The target is the arsenate reductase ArsC from Pseudomonadota.

Target sequence: MSDRVFNVLFLCKGNSARSIIAEAYLRSRNNSRLRAFSAGSTPLGYVQPLALDVLREAGVSTEGLRSKSWNEFSGPNAPVMDLVINLCEETRGEDCPSWPGRPATAYWAIPDPAAIKGTEIQKRVAYAHALTYLKRRADFLEHFSPEQLANLARHKYTGPSLDDDQGATA

Starting binder sequence: RSEEEREELEEGWQAFENYEELFFLAADSKEKRKKLLEKHKQFQKIFEEAMKTDFDVEEFLDDFKEIMAEAFEIIR

The predicted pose of the binder on its target:
């Protein structure tokens, strides 16, 4: 019954803040049907200390978080992703790797808390906002069924239209 | 209405839009997609009203959660 695992890959540019926070938070839900991963297009090579701080303050484990290349998820031995979520608007239009299994893709642009140039308090607020925004979205991922996930992959991006009336009444 | 409150309303609307693409991809019939479009129009009206008045931000975020739950019911 619960043997299907839904793999979600969160992307951002550096894999040091937004995608790290998303991975850690979704993992903390302890849902046996969900597995979270993260990667970056140009990984910074470390996790931002403020990202770790905001996670710890929220009671979210930071064990095993690391900044890494999205190339770790594009090879033949990589885990097969069901959904790839891009959190970084700067990577919209970049050539993503060919993901095994051709997962569904989505763009959930979140402001980059690491880009804030201000006081330590303003930076901490930016990271708290990022966590809040990511929680707001991540909490609903648990509501998809395995069948709905399969439909995502099958119907992958047939067009941006919410209205598909052209040709239907021709 | 403060800048921070406006940002929270826009963030909630953006979160709905982020999921709407996934809802449409998950919908396996034209009937379900039409019902999702009705929910889009319903929540858009709520968002526009909230932006024009002193609508309580927490009440708007509760409406967001309700609309999300209804959208998941539609695609079930």

Every structure and effect reported here comes from a computed assessment of the interface, not from measurement.

The first mutant carries Q14→Y, A15→S and E21→V in the binder's first helix and K30→F in its second. A15 rests against target R136 and R137, Q14 grazes target A109 and R137, E21 grazes target T105 and Y157, and K30 has no lasting contact. The predicted outcome for binding is a large decline. No reliable complex emerges, so the cause cannot be traced. The starting design remains the current lead.

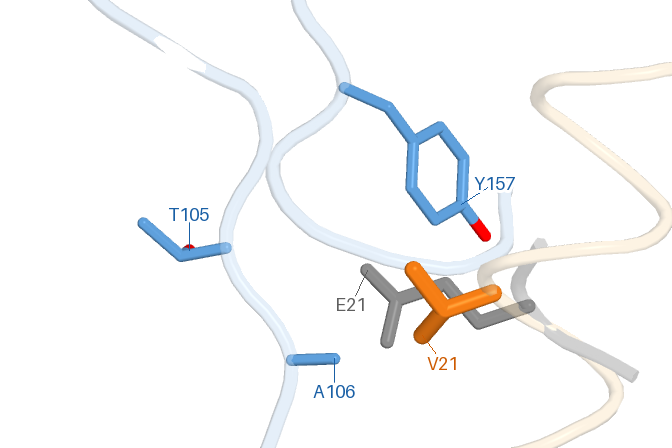
E21→V beside target T105, A106 and Y157, with the old side chain gray, the new one orange and target residues blue. Here and below, any dashes link polar atoms that lie close in one sampled model; some don't hold up in repeat predictions, and the text doesn't count them.

Next come N18→Y, Y19→F, E20→T and L37→Q. N18 hydrogen-bonds to target W108 and R137, while Y19 lies among target W108, R137, F140 and F144 and bonds to the backbone of R137 and L141. E20 is free, and L37 brushes target L162. This mutant is predicted to bind worse than the current lead. The binder shifts, and both new rings pack against the target without the old hydrogen bonds, whose loss may contribute.

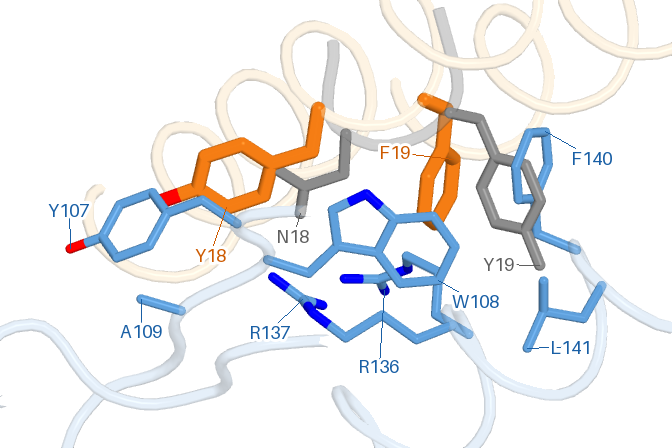
Y19→F and N18→Y with target Y107, W108, A109, R136, R137, F140 and L141.

Y19→F is now paired with E8→L, replacing both the hydrogen-bonding ring and a glutamate that forms a salt bridge with target R136. With these in place, modelled binding is much weaker than for the current lead. The binder finds no dependable position. Two polar groups go at once, and neither can be singled out.

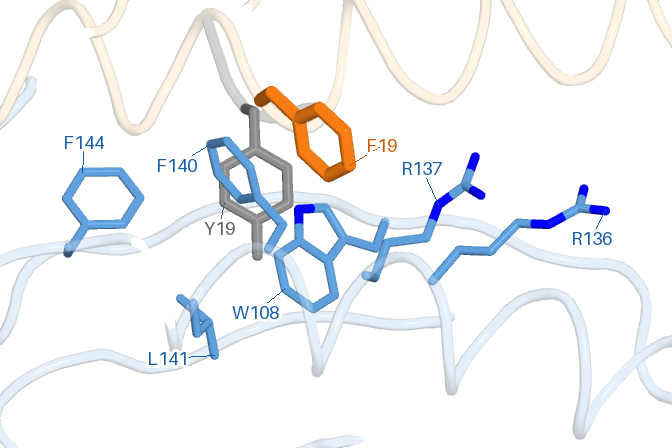
Y19→F among target W108, R136, R137, F140, L141 and F144.

Two mutations are made in the first helix, E21→Q and F24→Y. E21 only skims target T105 and Y157, and F24 leans on target L162. The predicted outcome is an improvement, and both carry forward into the new current lead. Q21 hydrogen-bonds to the backbone of target Y107, while Y24 has no consistent partner. Binder L22 and F23 gain contact with target F140, and the E8 salt bridge disappears. An amide can donate a hydrogen bond where a carboxylate cannot, which may help, though neither mutation is tested alone.

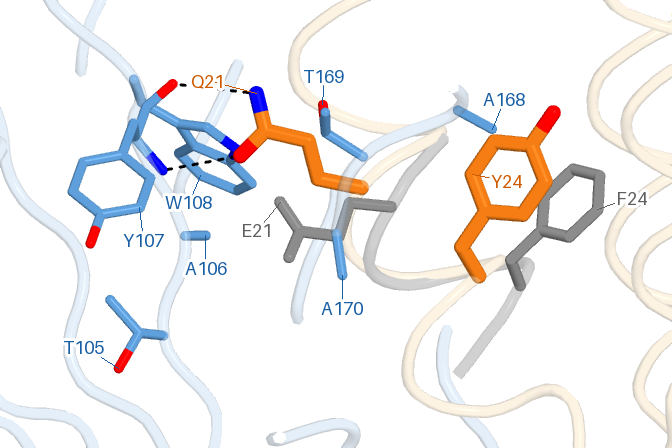
E21→Q and F24→Y near target T105 to W108 and A168 to A170.

The next mutant combines E11→L and L22→R. E11 lies against target Y133 and forms salt bridges with R136 and R137, and L22 sits among target L83, W108, F140, F144 and L152. It is expected to bind far worse, and no credible complex forms. Removing an acid from two arginines and pushing a charge into a hydrophobic patch are both plausible causes.

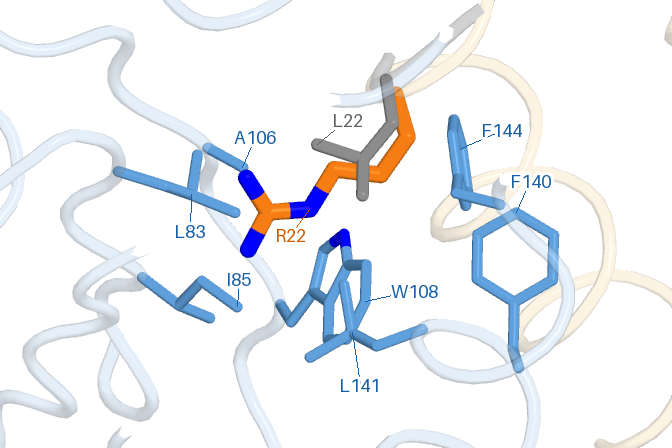
L22→R laid onto the earlier pose, with target L83, I85, A106, W108, F140, L141 and F144.

Y19→F and E20→T return, alongside G12→V and R76→E. Y19 now contacts target W108, R137 and F140 and bonds to the backbone of R136. G12 and E20 make no lasting contact, and terminal R76 grazes target E147, Q148 and N151. Predicted binding is stronger than for the current lead, so all four are kept. F19 packs against target W108, R136, R137 and F140, binder M68 gains contact with F140, and the other three new residues touch only lightly. The hydroxyl at 19 appears dispensable here, but the contacts do not reveal which mutation brings the gain.

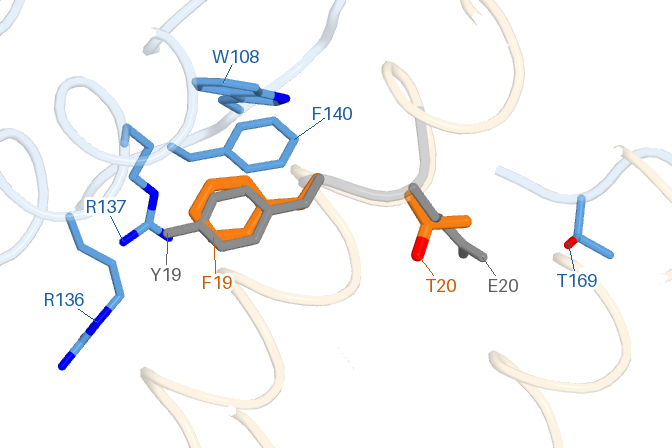
Y19→F and E20→T with target W108, R136, R137, F140 and T169.

Q21→K and F23→L are tried with F72→E and I75→L in the third helix. Q21 bonds to target Y107, F23 meets target F140, F72 covers target F140, H143 and F144, and I75 rests on target Q148. The computed outcome is a steep decline, with no reliable placement. A carboxylate probably suits this aromatic surface poorly, though three other contacts change too.

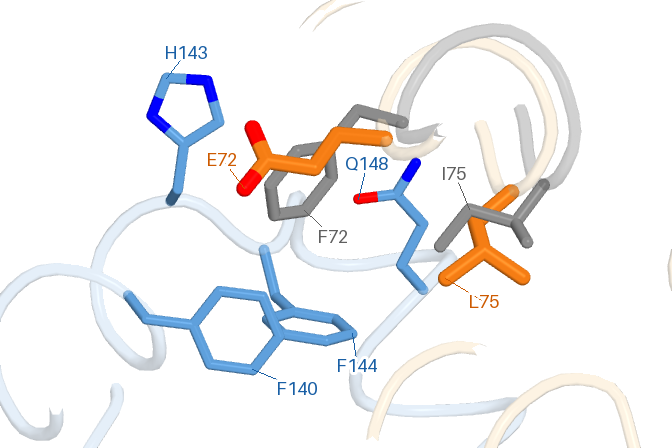
F72→E and I75→L laid onto the earlier pose, with target F140, H143, F144 and Q148.

E11→D shortens the acid that pairs with target R136 and R137, and N18→E replaces the amide bonded to target W108 and R137. The mutant binds worse, according to the prediction. D11 keeps both salt bridges, and E18 adds one to R137 plus a bond to the backbone of target A109. However, the binder shifts and Q21 loses target Y107, so the added charge pairing may come at the expense of fit.

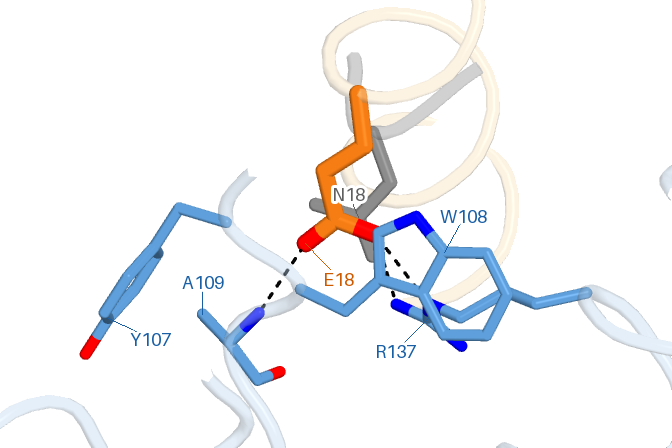
N18→E with target Y107, W108, A109 and R137.

F19→M and Q21→F alter the ring nestled among target W108, R136, R137 and F140 and the amide bonded to target Y107. With this pair, predicted binding is about the same as for the current lead, which stays. M19 contacts target W108, R137 and F144, and F21 lies on target T105 and A106. New nonpolar packing may offset the lost hydrogen bond.

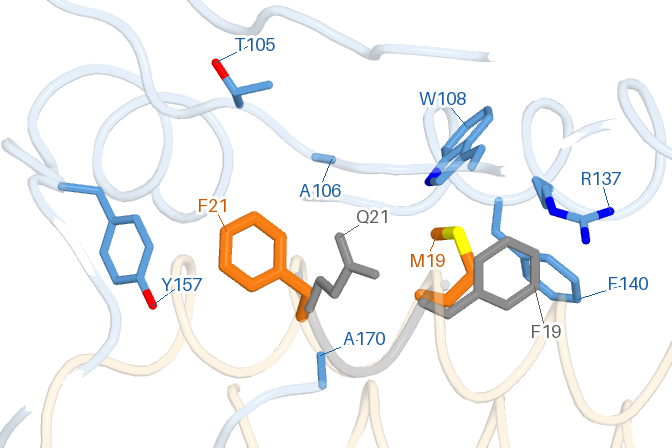
F19→M and Q21→F with target T105, A106, W108, R137, F140, Y157 and A170.

E11→D, facing the target's arginine pair, is next combined with K65→V, a third-helix position without lasting target contact. The predicted outcome is a decline. The salt bridges survive and V65 stays clear, but the binder shifts, parting F19 from target R136 and Q21 from target Y107. The shorter acid may pull the helix out of place, though K65→V could act indirectly.

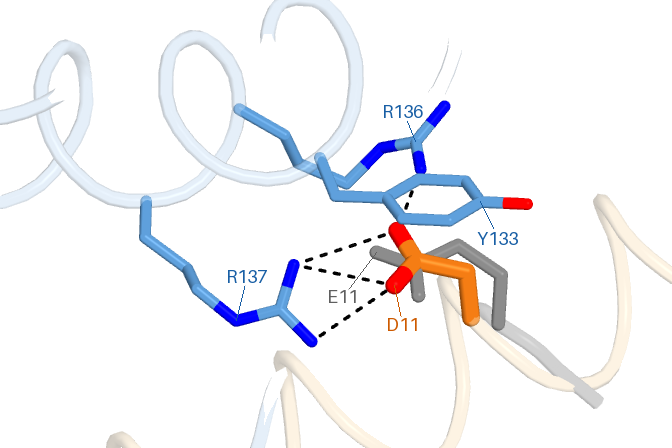
E11→D with target Y133, R136 and R137.

Another mutant carries E11→V, F19→E, A26→P and L37→Y. E11 holds the target arginines, F19 sits between target W108 and F140, A26 touches target L152, and L37 touches target T169. It is predicted to bind far worse and has no trustworthy pose. Lost salt bridges, a charge among aromatic rings and a helix-disrupting proline could each contribute.

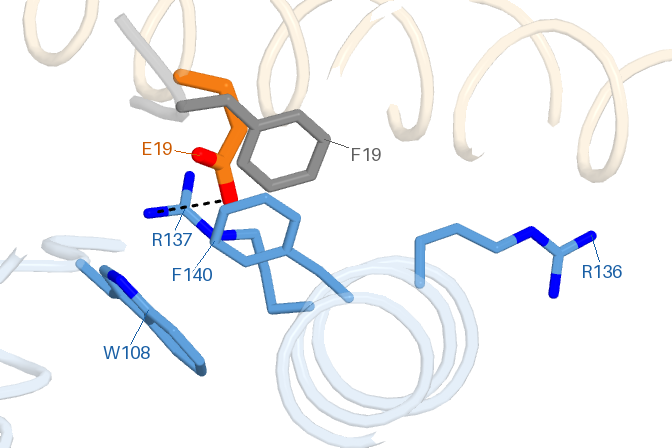
F19→E with target W108, R136, R137 and F140.

E11→Q, A15→Q and N18→Y change three residues facing target R136 or R137, while D28→I changes a loop residue that brushes target N151. With these in place, expected binding is much weaker than for the current lead, and no convincing complex appears. Glutamine keeps the length of E11 without its charge, and the larger residues at 15 and 18 may crowd the arginines.

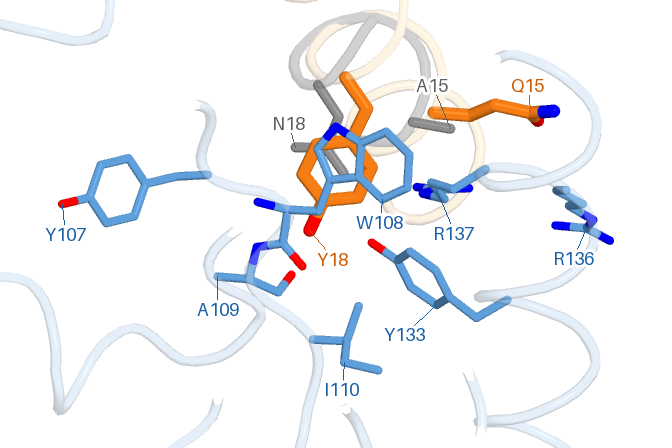
N18→Y and A15→Q with target Y107 to I110, Y133, R136 and R137.

The next mutations are E11→A, V12→I, E17→K and K30→V. Apart from E11 with its salt bridges, only V12 reaches the target, grazing R136. The modelled outcome is a large decline. In a shifted pose, A11 offers only a backbone hydrogen bond to target R137, and N18 loses its bonds to target W108 and R137. The missing acid is the likeliest cause, since the other three positions make little or no contact.

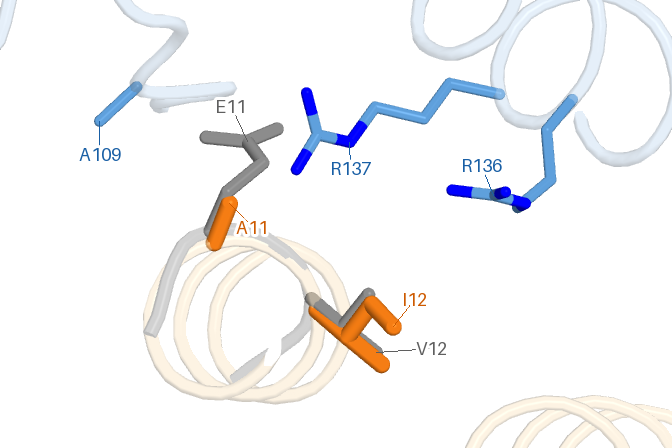
E11→A and V12→I with target A109, R136 and R137, the old binder laid onto the new pose.

E11→V, N18→Q, L22→M and A26→S run along the first helix. The old residues engage the target's arginine pair, W108, the patch around F140 and F144, and L152, respectively. This mutant is expected to bind far worse, with no dependable placement. Three mutations are fairly conservative, which points suspicion at the loss of E11 without proving it.

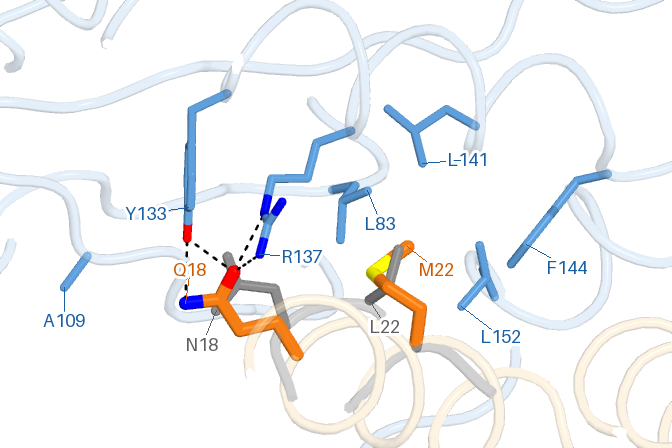
L22→M and N18→Q with target L83, A109, Y133, R137, L141, F144 and L152.

E11→D, at the target arginines, is now joined by F23→V, L25→N and F72→L. Both phenylalanines contact target F140, and L25 skims target A104, T105, L152 and H155. Predicted binding is weaker than for the current lead. The binder shifts: D11 keeps its salt bridges, V23 only grazes target L152, and L72 lies on target F144 and L152. Neither smaller side chain reaches F140, which probably costs hydrophobic packing.

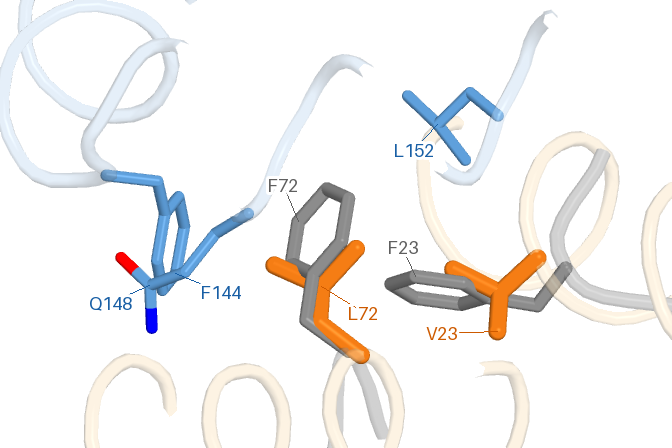
F72→L and F23→V with target F144, Q148 and L152, the old binder laid onto the new pose.

F72→L is also tried with E17→K. E17 has no lasting partner, whereas F72 spans target F140, H143 and F144. The computed outcome is a decline. The pose shifts and K17 stays free. L72 keeps H143 and makes a backbone hydrogen bond to target Q148, but leaves both phenylalanines. Leucine seems too small to replace the ring, although the charge reversal at 17 may also matter.

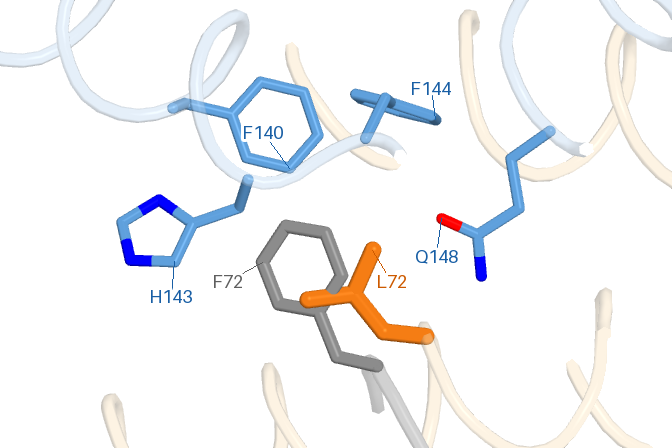
F72→L with target F140, H143, F144 and Q148.

The following mutant has V12→I, A26→E, K30→Q and K34→H. V12 brushes target R136, A26 sits against target L152, and neither lysine has a steady contact. It is predicted to bind far worse, and no reliable complex forms. A26→E is the natural suspect, as it puts a long, charged side chain against a leucine.

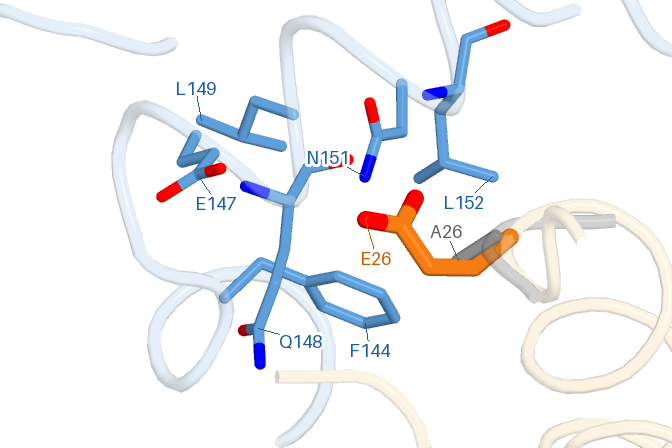
A26→E laid onto the earlier pose, with target F144, E147, Q148, L149, N151 and L152.

E11→D is paired with L25→N, changing the acid at the target arginines and the leucine that skims target A104, T105, L152 and H155. With both in place, modelled binding is weaker than for the current lead. N25 bonds to the backbone of target T105, and D11 keeps its salt bridges but leaves target Y133. The binder shifts and L22 loses target F140 and F144, packing that one new hydrogen bond probably cannot replace.

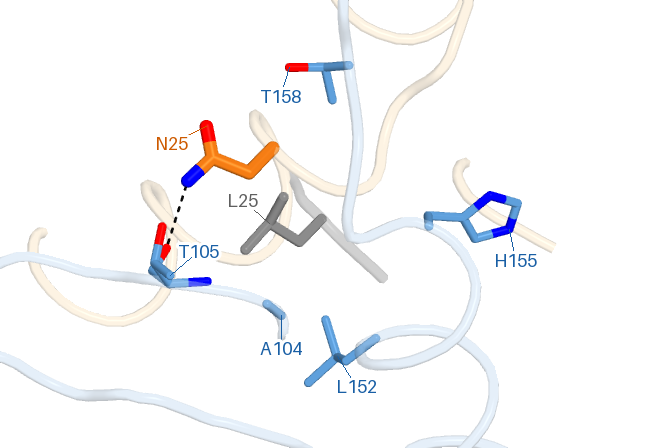
L25→N with target A104, T105, L152, H155 and T158.

The best design overall carries G12→V, Y19→F, E20→T, E21→Q, F24→Y and R76→E. It is predicted to bind better than the start, with a confidently modelled interface.

Final binder sequence: RSEEEREELEEVWQAFENFTQLFYLAADSKEKRKKLLEKHKQFQKIFEEAMKTDFDVEEFLDDFKEIMAEAFEIIE

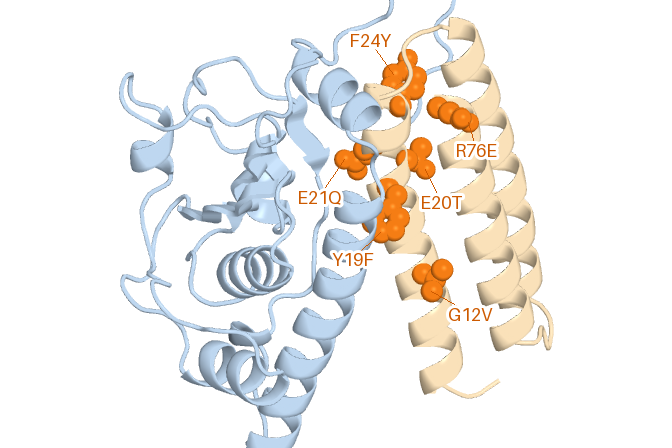
The final complex, with the target pale blue, the binder pale orange and side chains that differ from the start as orange spheres.

Although every mutation was tested in company, the predictions favor a binder that joins a charged anchor to a hydrophobic patch. The anchor is glutamate at binder position 11, paired with target R136 and R137. Every mutant with a neutral residue there fares far worse, and every one with aspartate fares worse despite keeping the salt bridges, so both charge and length seem to count. Nearby, the predictions favor a small A15 and an N18 that hydrogen-bonds to target W108 and R137.

The patch around target W108, F140 and F144 calls for nonpolar side chains: binder F19, L22, F23, M68 and F72, with A26 against target L152 and I75 against target Q148. Position 19 also accommodates tyrosine, or methionine alongside F21, while Q21 offers a hydrogen bond to the backbone of target Y107. The predictions argue against charges at 19, 22, 26 or 72, smaller replacements for the rings at 23 and 72, and extra polar contacts that come with a displaced first helix.